The target is a YgjP-like metallopeptidase domain-containing protein from Oscillatoriales.

Target sequence: MTTSKSPTDYQITIAQIPVQVIRKSIKNLHIGVYPPEGRVRVAAPLHFTDDNIRLAIISRLSWIKKHQAKFAAQPRQSPR

Starting nanobody, numbered sequentially along its chain: QVQLVESGGGLAKPGGSLRLSCVATGTVHDLLLMGWYRQAPGKDRELVAEISKGGVTKYADSVKGRFTISRDDAKNAVYLQMSDLKSEDTAVYYCNIGDIGDDGYSFTVYNYWGQGTRVTVSS

Folding the sequences together gives this model.
Amino acid sequence: MTTSKSPTDYQITIAQIPVQVIRKSIKNLHIGVYPPEGRVRVAAPLHFTDDNIRLAIISRLSWIKKHQAKFAAQPRQSPR
Amino acid sequence: QVQLVESGGGLAKPGGSLRLSCVATGTVHDLLLMGWYRQAPGKDRELVAEISKGGVTKYADSVKGRFTISRDDAKNAVYLQMSDLKSEDTAVYYCNIGDIGDDGYSFTVYNYWGQGTRVTVSS
């Protein structure tokens, strides 16, 4: 990593997907796709790198895009 | 639950070689990431080498050309071949793996660490 340190709540782009990264004192990396717009969020242990997050996202890229497409297809007749 | 068994550390002379091994046992889903970190006395732990499921490797600059990481997915094992050892390679080496599994609408990379194996290179 070329930066001296990373902030604890930031966004990166992986395969043209915006990914929110929140670094925490946790053991495991958690990656989710969330309604309504299919936002990808990562809760990352402090030692995980952006490259590690990128590998995880890419390993499941088709699954992520499939779930994002499900959210995009839902009409906004009652956005709550 | 995954357990890591590390081996291959010890004493070496400058210019020598050692091969570290780490085997993951237990309920393994999908070993996305496998690698080695090291911590020298008085220093922070640092990445030495990492290998992904697809075979993509990453090395610390200080070990490029001297160390080679490899994995054997049939054995759930990762290896670090260390050649041309230097005194600055003296450290405790830790195996680290990321085992990725899904739980419906999310994925988790389960992170496991070995207990460490000591490498000493004395001139």
């Amino acid at each position: 990593m070329t930066t001296s340190k990373s902030p604890t709540d930031y966004q990166i782009t992986i395969a043209q997907i915006p990914v929110q990264v929140i670094r925490k004192s946790i053991k495991n990396l958690h990656i989710g796709v969330y309604p309504p717009e299919g936002r990808v969020r990562v809760a990352a242990p402090l030692h995980f790198t952006d490259d590690n997050i990128r590998l995880a996202i890419i390993s499941r890229l088709s699954w992520i895009k499939k779930h994002q497409a499900k959210f995009a297809a839902q009409p906004r007749q009652s956005p709550r | 639950q995954v357990q890591l068994v590390e081996s291959g550390g010890g004493l070496a002379k400058p210019g020598g070689s050692l091969r570290l091994s780490c085997v993951a046992t237990g309920t393994v889903h999908d070993l996305l990431l496998m690698g080695w970190y090291r911590q020298a006395p008085g220093k922070d732990r640092e990445l030495v080498a990492e290998i992904s499921k697809g075979g993509v490797t990453k090395y610390a600059d200080s070990v490029k050309g001297r160390f080679t990481i490899s994995r054997d997915d049939a054995k759930n094992a990762v290896y670090l071949q260390m050649s041309d050892l230097k005194s600055e390679d003296t450290a405790v080496y830790y195996c680290n793996i990321g085992d990725i599994g899904d739980d419906g609408y999310s994925f988790t990379v389960y992170n496991y660490w070995g207990q460490g194996t000591r490498v000493t290179v004395s001139s």

Every structure and every effect on binding described here is computed rather than measured.

Q: The binder's L33, in CDR1, rests against the target's N52 and L55. Its V109, in CDR3, pairs backbones with target L29 and touches L29 and F48. Is a gain, a loss or no change predicted from L33V with V109I?

A: A large loss. The variant has no reliable modelled pose, so its contacts are unknown. Both mutations keep the side chains hydrophobic, which suggests that size or shape matters in at least one place. The starting design remains the baseline.

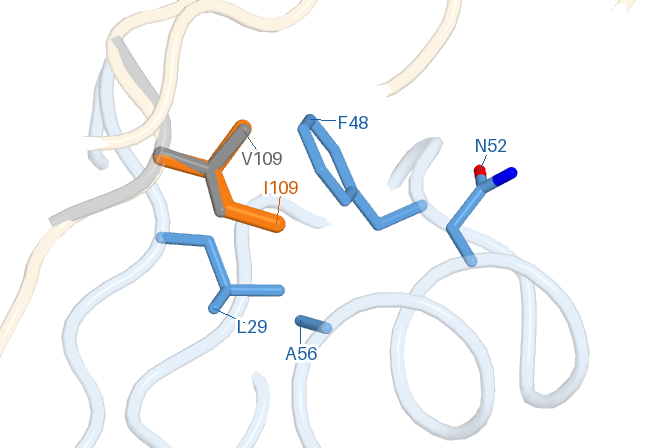
V109I beside target L29 and F48, with the old side chain gray, the new one orange and the target's residues blue. In every panel, a dashed line is a polar contact in that particular model; some don't hold up in repeat predictions, and the text doesn't count them.

Q: The binder's D30, in CDR1, forms a salt bridge with target R60. In CDR3, G98 has no steady contact, while N111 hydrogen-bonds to target N28 and H47 and touches F48. Which way do D30E, G98W and N111P shift predicted affinity?

A: Upward, and all three enter the baseline. E30 keeps the salt bridge, W98 lies against target F48, N52 and L55, and P111 meets N28 and F48. Elsewhere, binder D102 and G104 gain contacts with target W63 and H67 respectively, while binder L33 and E50 let go of N52, and W113 of H47. Filling an empty spot with a large aromatic ring plausibly helps, though no mutation is tested alone.

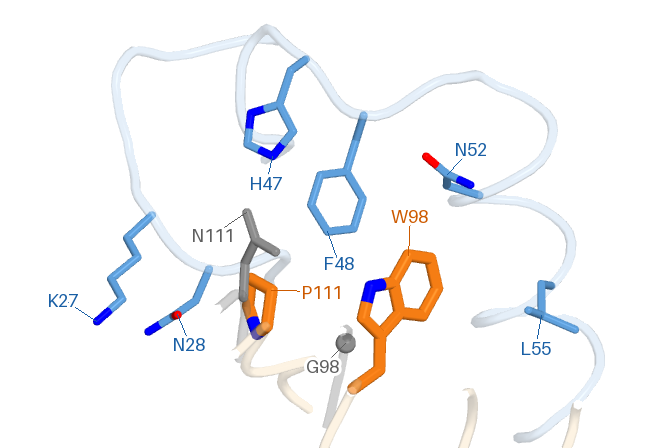
N111P and G98W near target N28, H47, F48, N52 and L55.

Q: Binder L33 now touches target L55. Y105, in CDR3, pairs backbones with target V33 and leans on H67 and F71. Should we expect L33I with Y105L to leave binding intact, or change it?

A: Change it, much for the worse in the prediction. Both new residues keep the same partners, though binder G104 loses its backbone hydrogen bond to target H67. Leucine may cover H67 and F71 less well than a ring does, but the contacts hardly explain so large a drop.

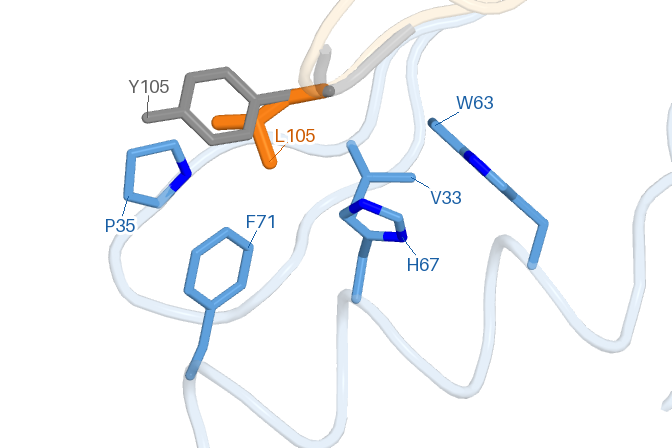
Y105L among target V33, H67 and F71.

Q: Binder V109 lies along target L29, backbone to backbone, and its neighbour Y110 touches target N28. Up, down or flat: where does predicted binding go with V109T and Y110R?

A: Far down, with no convincing placement on the target. Threonine puts a hydroxyl beside a leucine, and arginine trades a ring for a flexible, charged chain. Either could unsettle this end of CDR3.

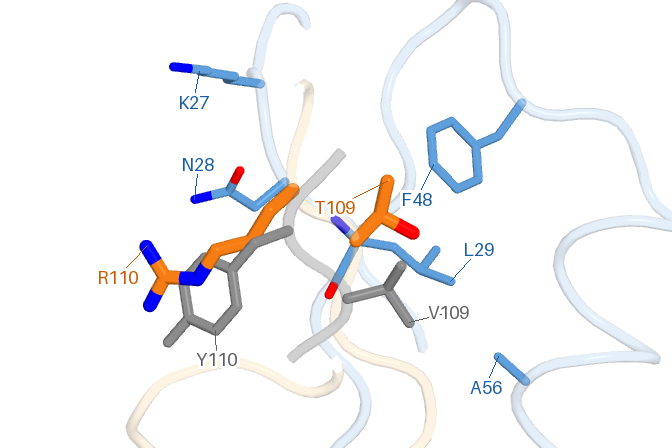
V109T and Y110R, overlaid on the baseline pose, near target N28 and L29.

Q: In CDR1, L32 only grazes the target's A56 and S59. In CDR3, T108 touches target N28 and hydrogen-bonds to H30. Do L32F and T108I bring a predicted gain, a loss or no change?

A: A large loss, and the pose becomes uncertain. Isoleucine lacks threonine's hydroxyl, so the bond to H30 may be the casualty, although phenylalanine could also crowd the target's helix.

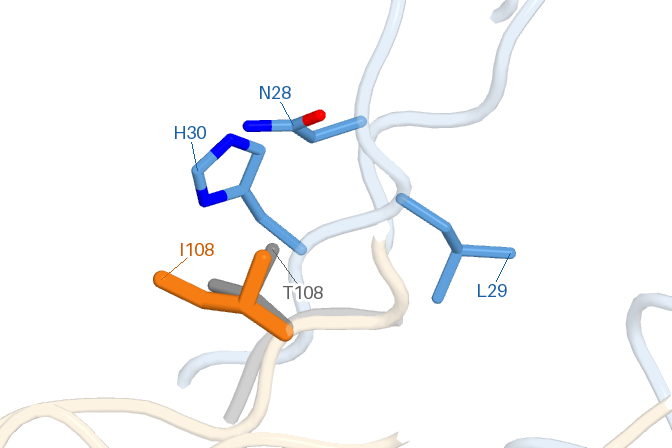
T108I beside target N28, L29 and H30.

Q: Binder D102, in CDR3, sits against target W63, and binder V109 against target L29. In which direction do D102M and V109Q move predicted affinity?

A: Steeply downward, leaving no trustworthy contacts to inspect. Glutamine can still make backbone bonds, but its long polar side chain probably suits L29 poorly. The methionine may share the blame.

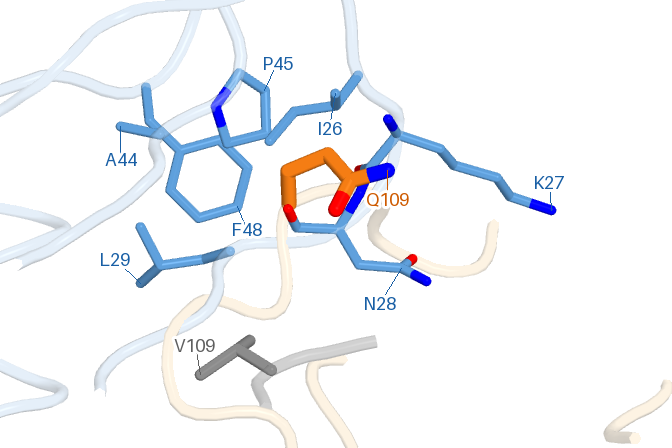
V109Q, overlaid on the baseline pose, near target L29 and F48.

Q: The binder's I100, in CDR3, presses against target R60, and its Y110 against target N28. Would I100Q with Y110N be expected to preserve binding, or change it?

A: Change it, with a far worse prediction and no settled pose. Both mutations replace nonpolar surface with an amide. Arginine's stem is hydrocarbon, so R60 may offer isoleucine a better resting place than its charge suggests.

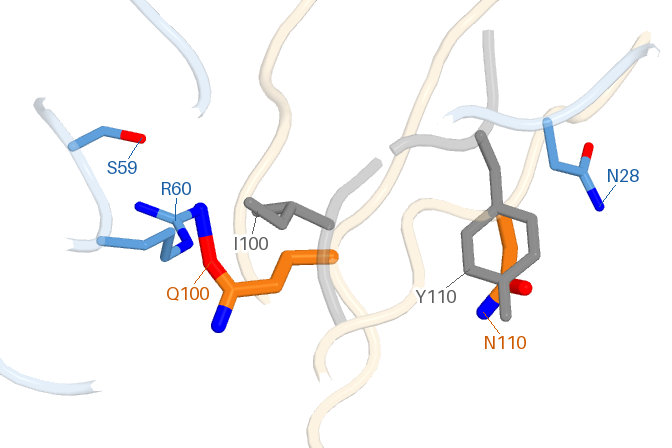
I100Q and Y110N with target N28, S59 and R60.

Q: Binder L33 contacts target L55, while S106, in CDR3, just brushes target H30, I31, G32 and W63. Is predicted binding up, down or flat with L33A and S106G?

A: Sharply down, and the complex cannot be modelled with confidence. Alanine may fall short of L55, and glycine may loosen a stretch of CDR3 that has to line up with the target's strand.

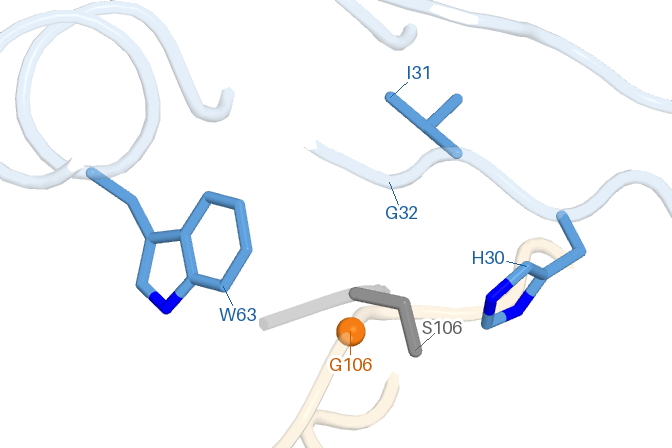
S106G beside target H30, I31, G32 and W63.

Q: Binder F107 pairs backbones with target I31 and nestles among I31, A56, R60, W63 and I64. Binder I100 meets R60, and Y105 bonds to target V33 while covering H67 and F71. What is predicted for I100T, Y105E and F107L: gain, loss or no change?

A: A large loss, without a dependable pose. Two aromatic rings and an aliphatic contact change at once, which probably strips away much of the hydrophobic fit. Their separate costs are unknown.

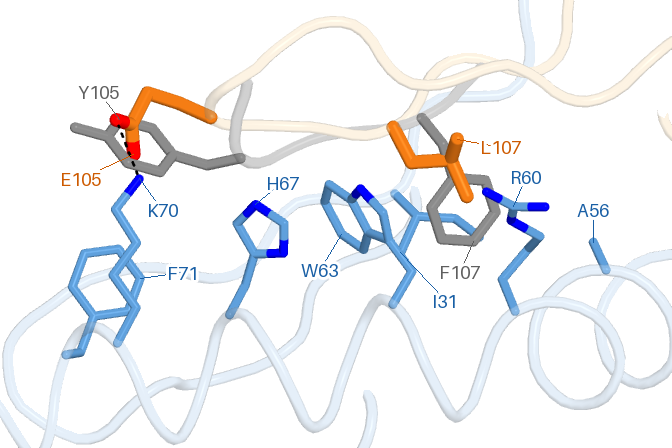
F107L and Y105E among target I31, W63, H67 and F71.

Q: Binder S106 skims the target's strand around G32, and binder P111 rests on target N28 and F48. Can you predict which way S106N with P111Y shifts affinity?

A: Downward; computed affinity drops a long way, and no clear binding arrangement emerges. Both replacements are bulkier and may not fit, and losing proline also frees the loop's backbone.

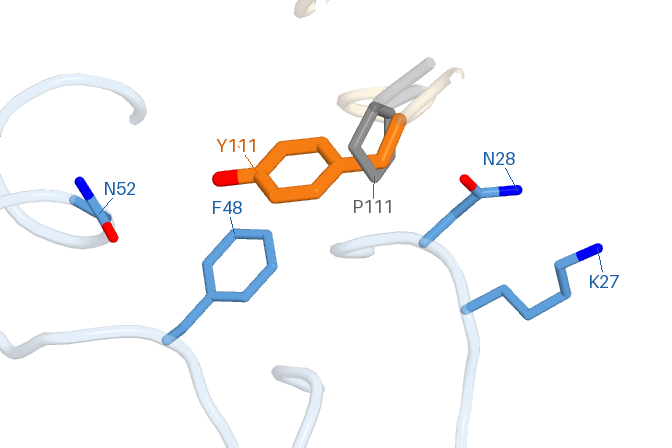
P111Y near target K27, N28 and F48.

Q: Binder L32 lightly touches target A56 and S59, and P111 still meets target N28 and F48. Should L32M with P111S leave predicted binding intact, or change it?

A: Change it, greatly for the worse, with no reliable pose. Proline has now given way to both a large and a small residue with similar results. That hints that its rigid ring matters, though another mutation is present each time.

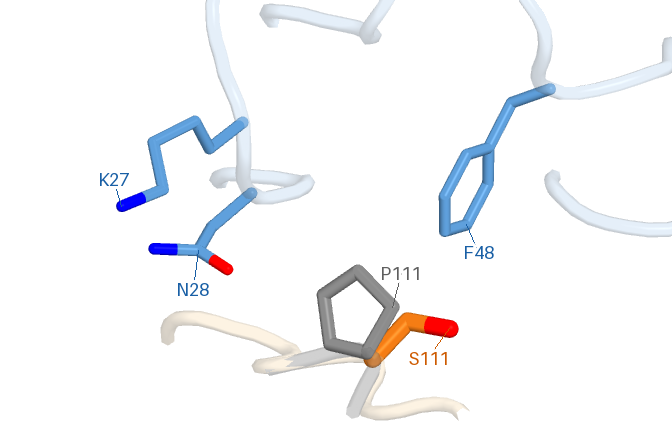
P111S beside target K27, N28 and F48.

Q: Binder W98 spans target F48, N52 and L55, whereas D103, also in CDR3, has no lasting partner. Up, down or flat for predicted binding with W98G and D103G?

A: Far down, and the binder's placement is unclear. Removing the tryptophan's broad surface is the obvious suspect. Yet the starting design has a defined pose with G98, so the added flexibility at 103 or the changed surroundings may contribute.

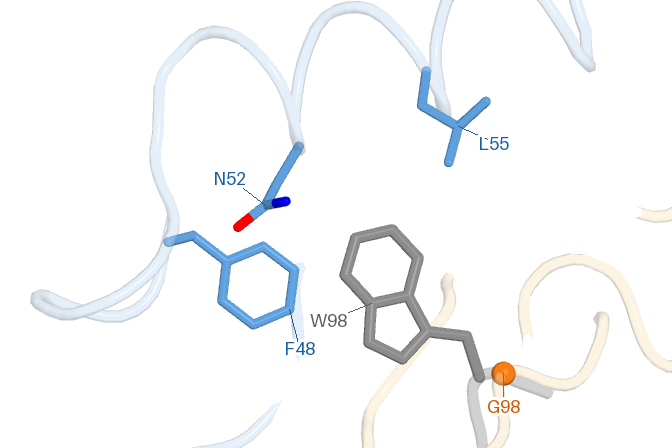
W98G, overlaid on the baseline pose, with target F48, N52 and L55.

Q: Binder L32 grazes target A56 and S59, I100 lies on target R60, and T108 touches target N28 and bonds to H30. Do we predict a gain, a loss or no change from L32I, I100V and T108N?

A: A large loss, with no firm pose to explain it. Each mutation stays within its chemical class, so reach and branching seem to count as well as polarity.

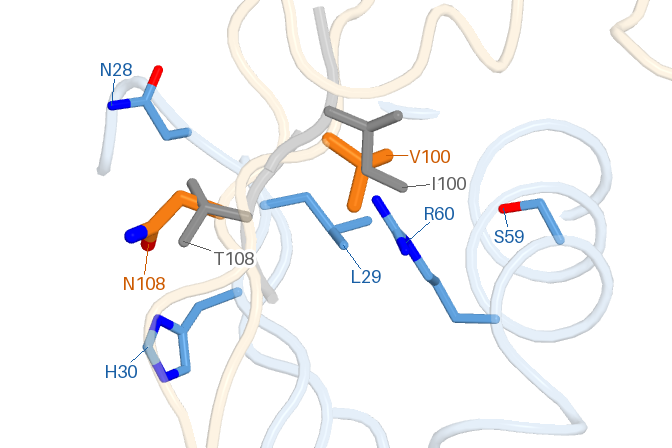
T108N and I100V with target N28, H30 and R60.

Q: The binder's W98 covers target F48, N52 and L55, and its I100 adjoins target R60. Which way does predicted affinity go with W98H and I100D?

A: Strongly downward, and the modelled complex is unreliable. Aspartate could in principle pair with R60, but any such attraction apparently fails to repay the hydrophobic surface given up across the two positions.

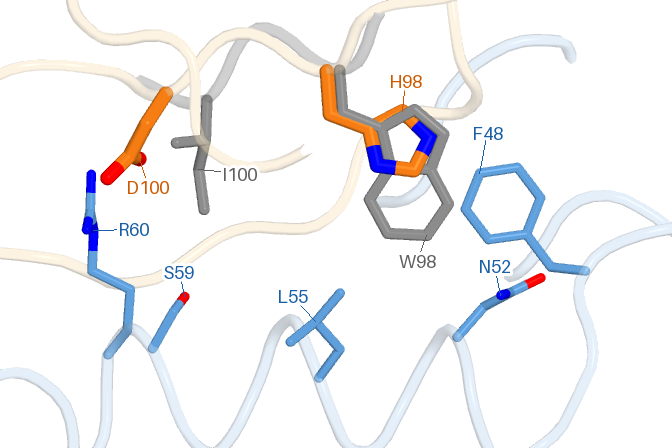
W98H and I100D, overlaid on the baseline pose, near target F48, L55 and R60.

Q: Binder E30 forms a salt bridge with target R60, and S52, in CDR2, has no steady contact. Should we expect E30D with S52Y to leave binding intact, or change it?

A: Leave it intact; the prediction is about the same, and the baseline stays. D30 keeps the salt bridge, and Y52 reaches target L55. Unless the effects cancel, either acid seems to serve and the extra contact adds little.

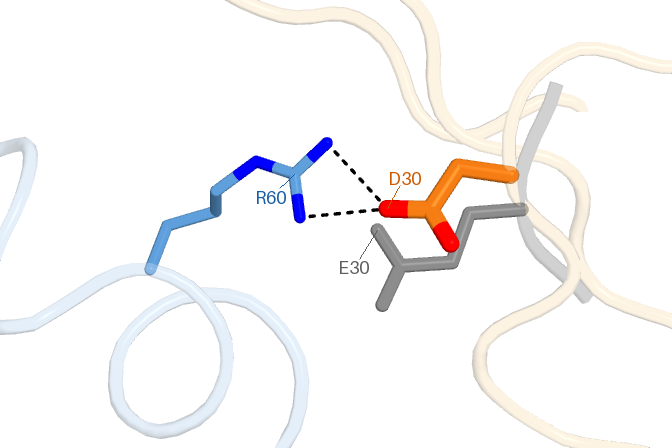
E30D beside target R60.

Q: Neither S52 nor D103 of the binder holds a steady contact with the target. Do S52T and D103R send predicted binding up, down or leave it flat?

A: Up, and both join the baseline. T52 only brushes target L55, and R103 finds no regular partner. However, binder D102 gains a hydrogen bond to target W63, and Y105 now reaches target K70. A small adjustment of CDR3 may be responsible, since the mutated residues' own contacts explain little.

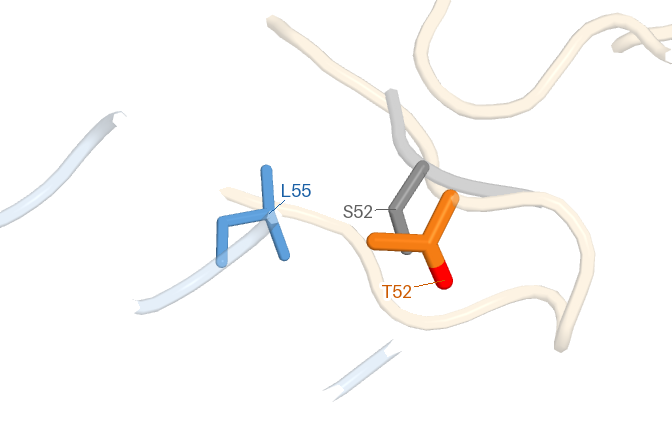
S52T beside target L55.

Q: In CDR3, G101 just reaches target R60. Binder D102 forms a salt bridge with R60, and both touches and hydrogen-bonds to target W63. Gain, loss or no change in the prediction from G101T with D102Y?

A: Gain, and both are carried forward. T101 has no steady contact, while Y102 hydrogen-bonds to R60 and lies against W63. Binder L32 picks up target R60 and W98 picks up target A56, although E30 loses its salt bridge and T108 its contact with target N28. Tyrosine plausibly suits this spot by offering both a ring and a hydroxyl, and threonine may help by restricting the loop.

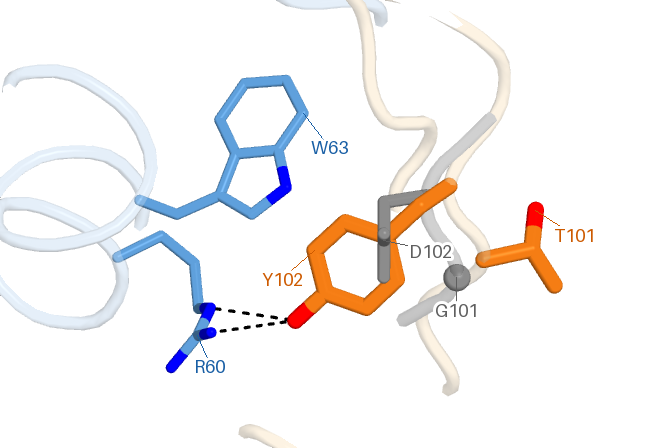
D102Y and G101T near target R60 and W63.

Q: E50, in the binder's CDR2, makes glancing contact with target L55, and P111 sits on target N28 and F48. In which direction do E50W and P111H shift predicted affinity?

A: Downward, so the baseline holds. W50 settles against L55, while H111 keeps F48 but loses N28. This again fits a preference for proline at 111, though the bulky tryptophan may carry its own cost.

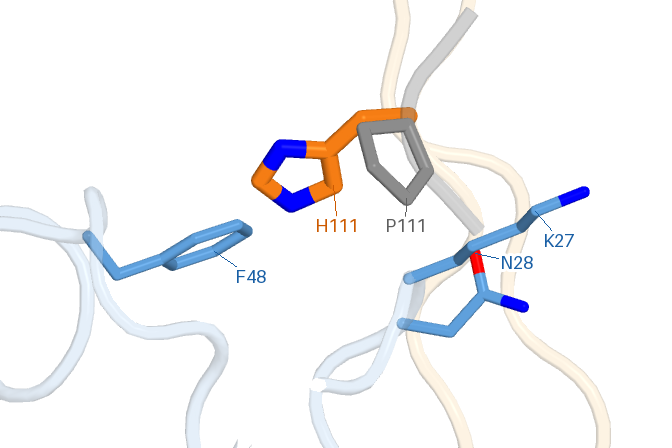
P111H beside target K27, N28 and F48.

The best design carries D30E, S52T, G98W, G101T, D102Y, D103R and N111P. It is predicted to bind far better than the starting nanobody, and its interface is modelled with confidence.

Final sequence: QVQLVESGGGLAKPGGSLRLSCVATGTVHELLLMGWYRQAPGKDRELVAEITKGGVTKYADSVKGRFTISRDDAKNAVYLQMSDLKSEDTAVYYCNIWDITYRGYSFTVYPYWGQGTRVTVSS

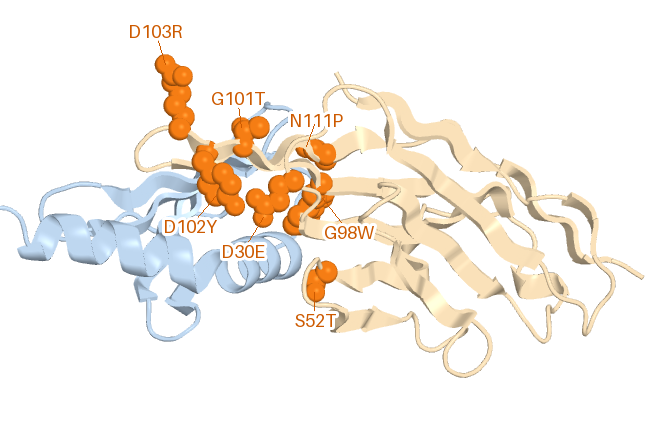
The whole final complex, with the target pale blue, the binder pale orange and the side chains that differ from the start as orange spheres.

What, then, does this target want? The predictions favor a CDR3 that runs along the target's strand, with binder Y105, F107 and V109 making backbone hydrogen bonds to target V33, I31 and L29 respectively. They favor aromatic rings at 105, against target H67, K70 and F71, and at 107, among target I31, R60, W63 and I64. The same stretch of the binder does best with serine at 106, threonine at 108 to bond with target H30, a compact valine at 109, tyrosine at 110 against target N28, and proline at 111 beside N28 and F48.

Along the target's helices, the favored binder places a broad tryptophan at 98 over F48, N52, L55 and A56, an isoleucine at 100 against R60, and a tyrosine at 102 against R60 and W63. Its leucines at 32 and 33 give support from CDR1. Binder positions 30, 52 and 103 appear to allow more variety, and the best design does without a salt bridge to R60.

The predictions disfavor shrinking the aromatic residues, putting polar side chains at 100 or 109, and replacing the proline. Even conservative swaps at 32 and 33 appear only in variants that fare much worse. Because the mutations always come in groups, each of these preferences is an inference from the combinations tried.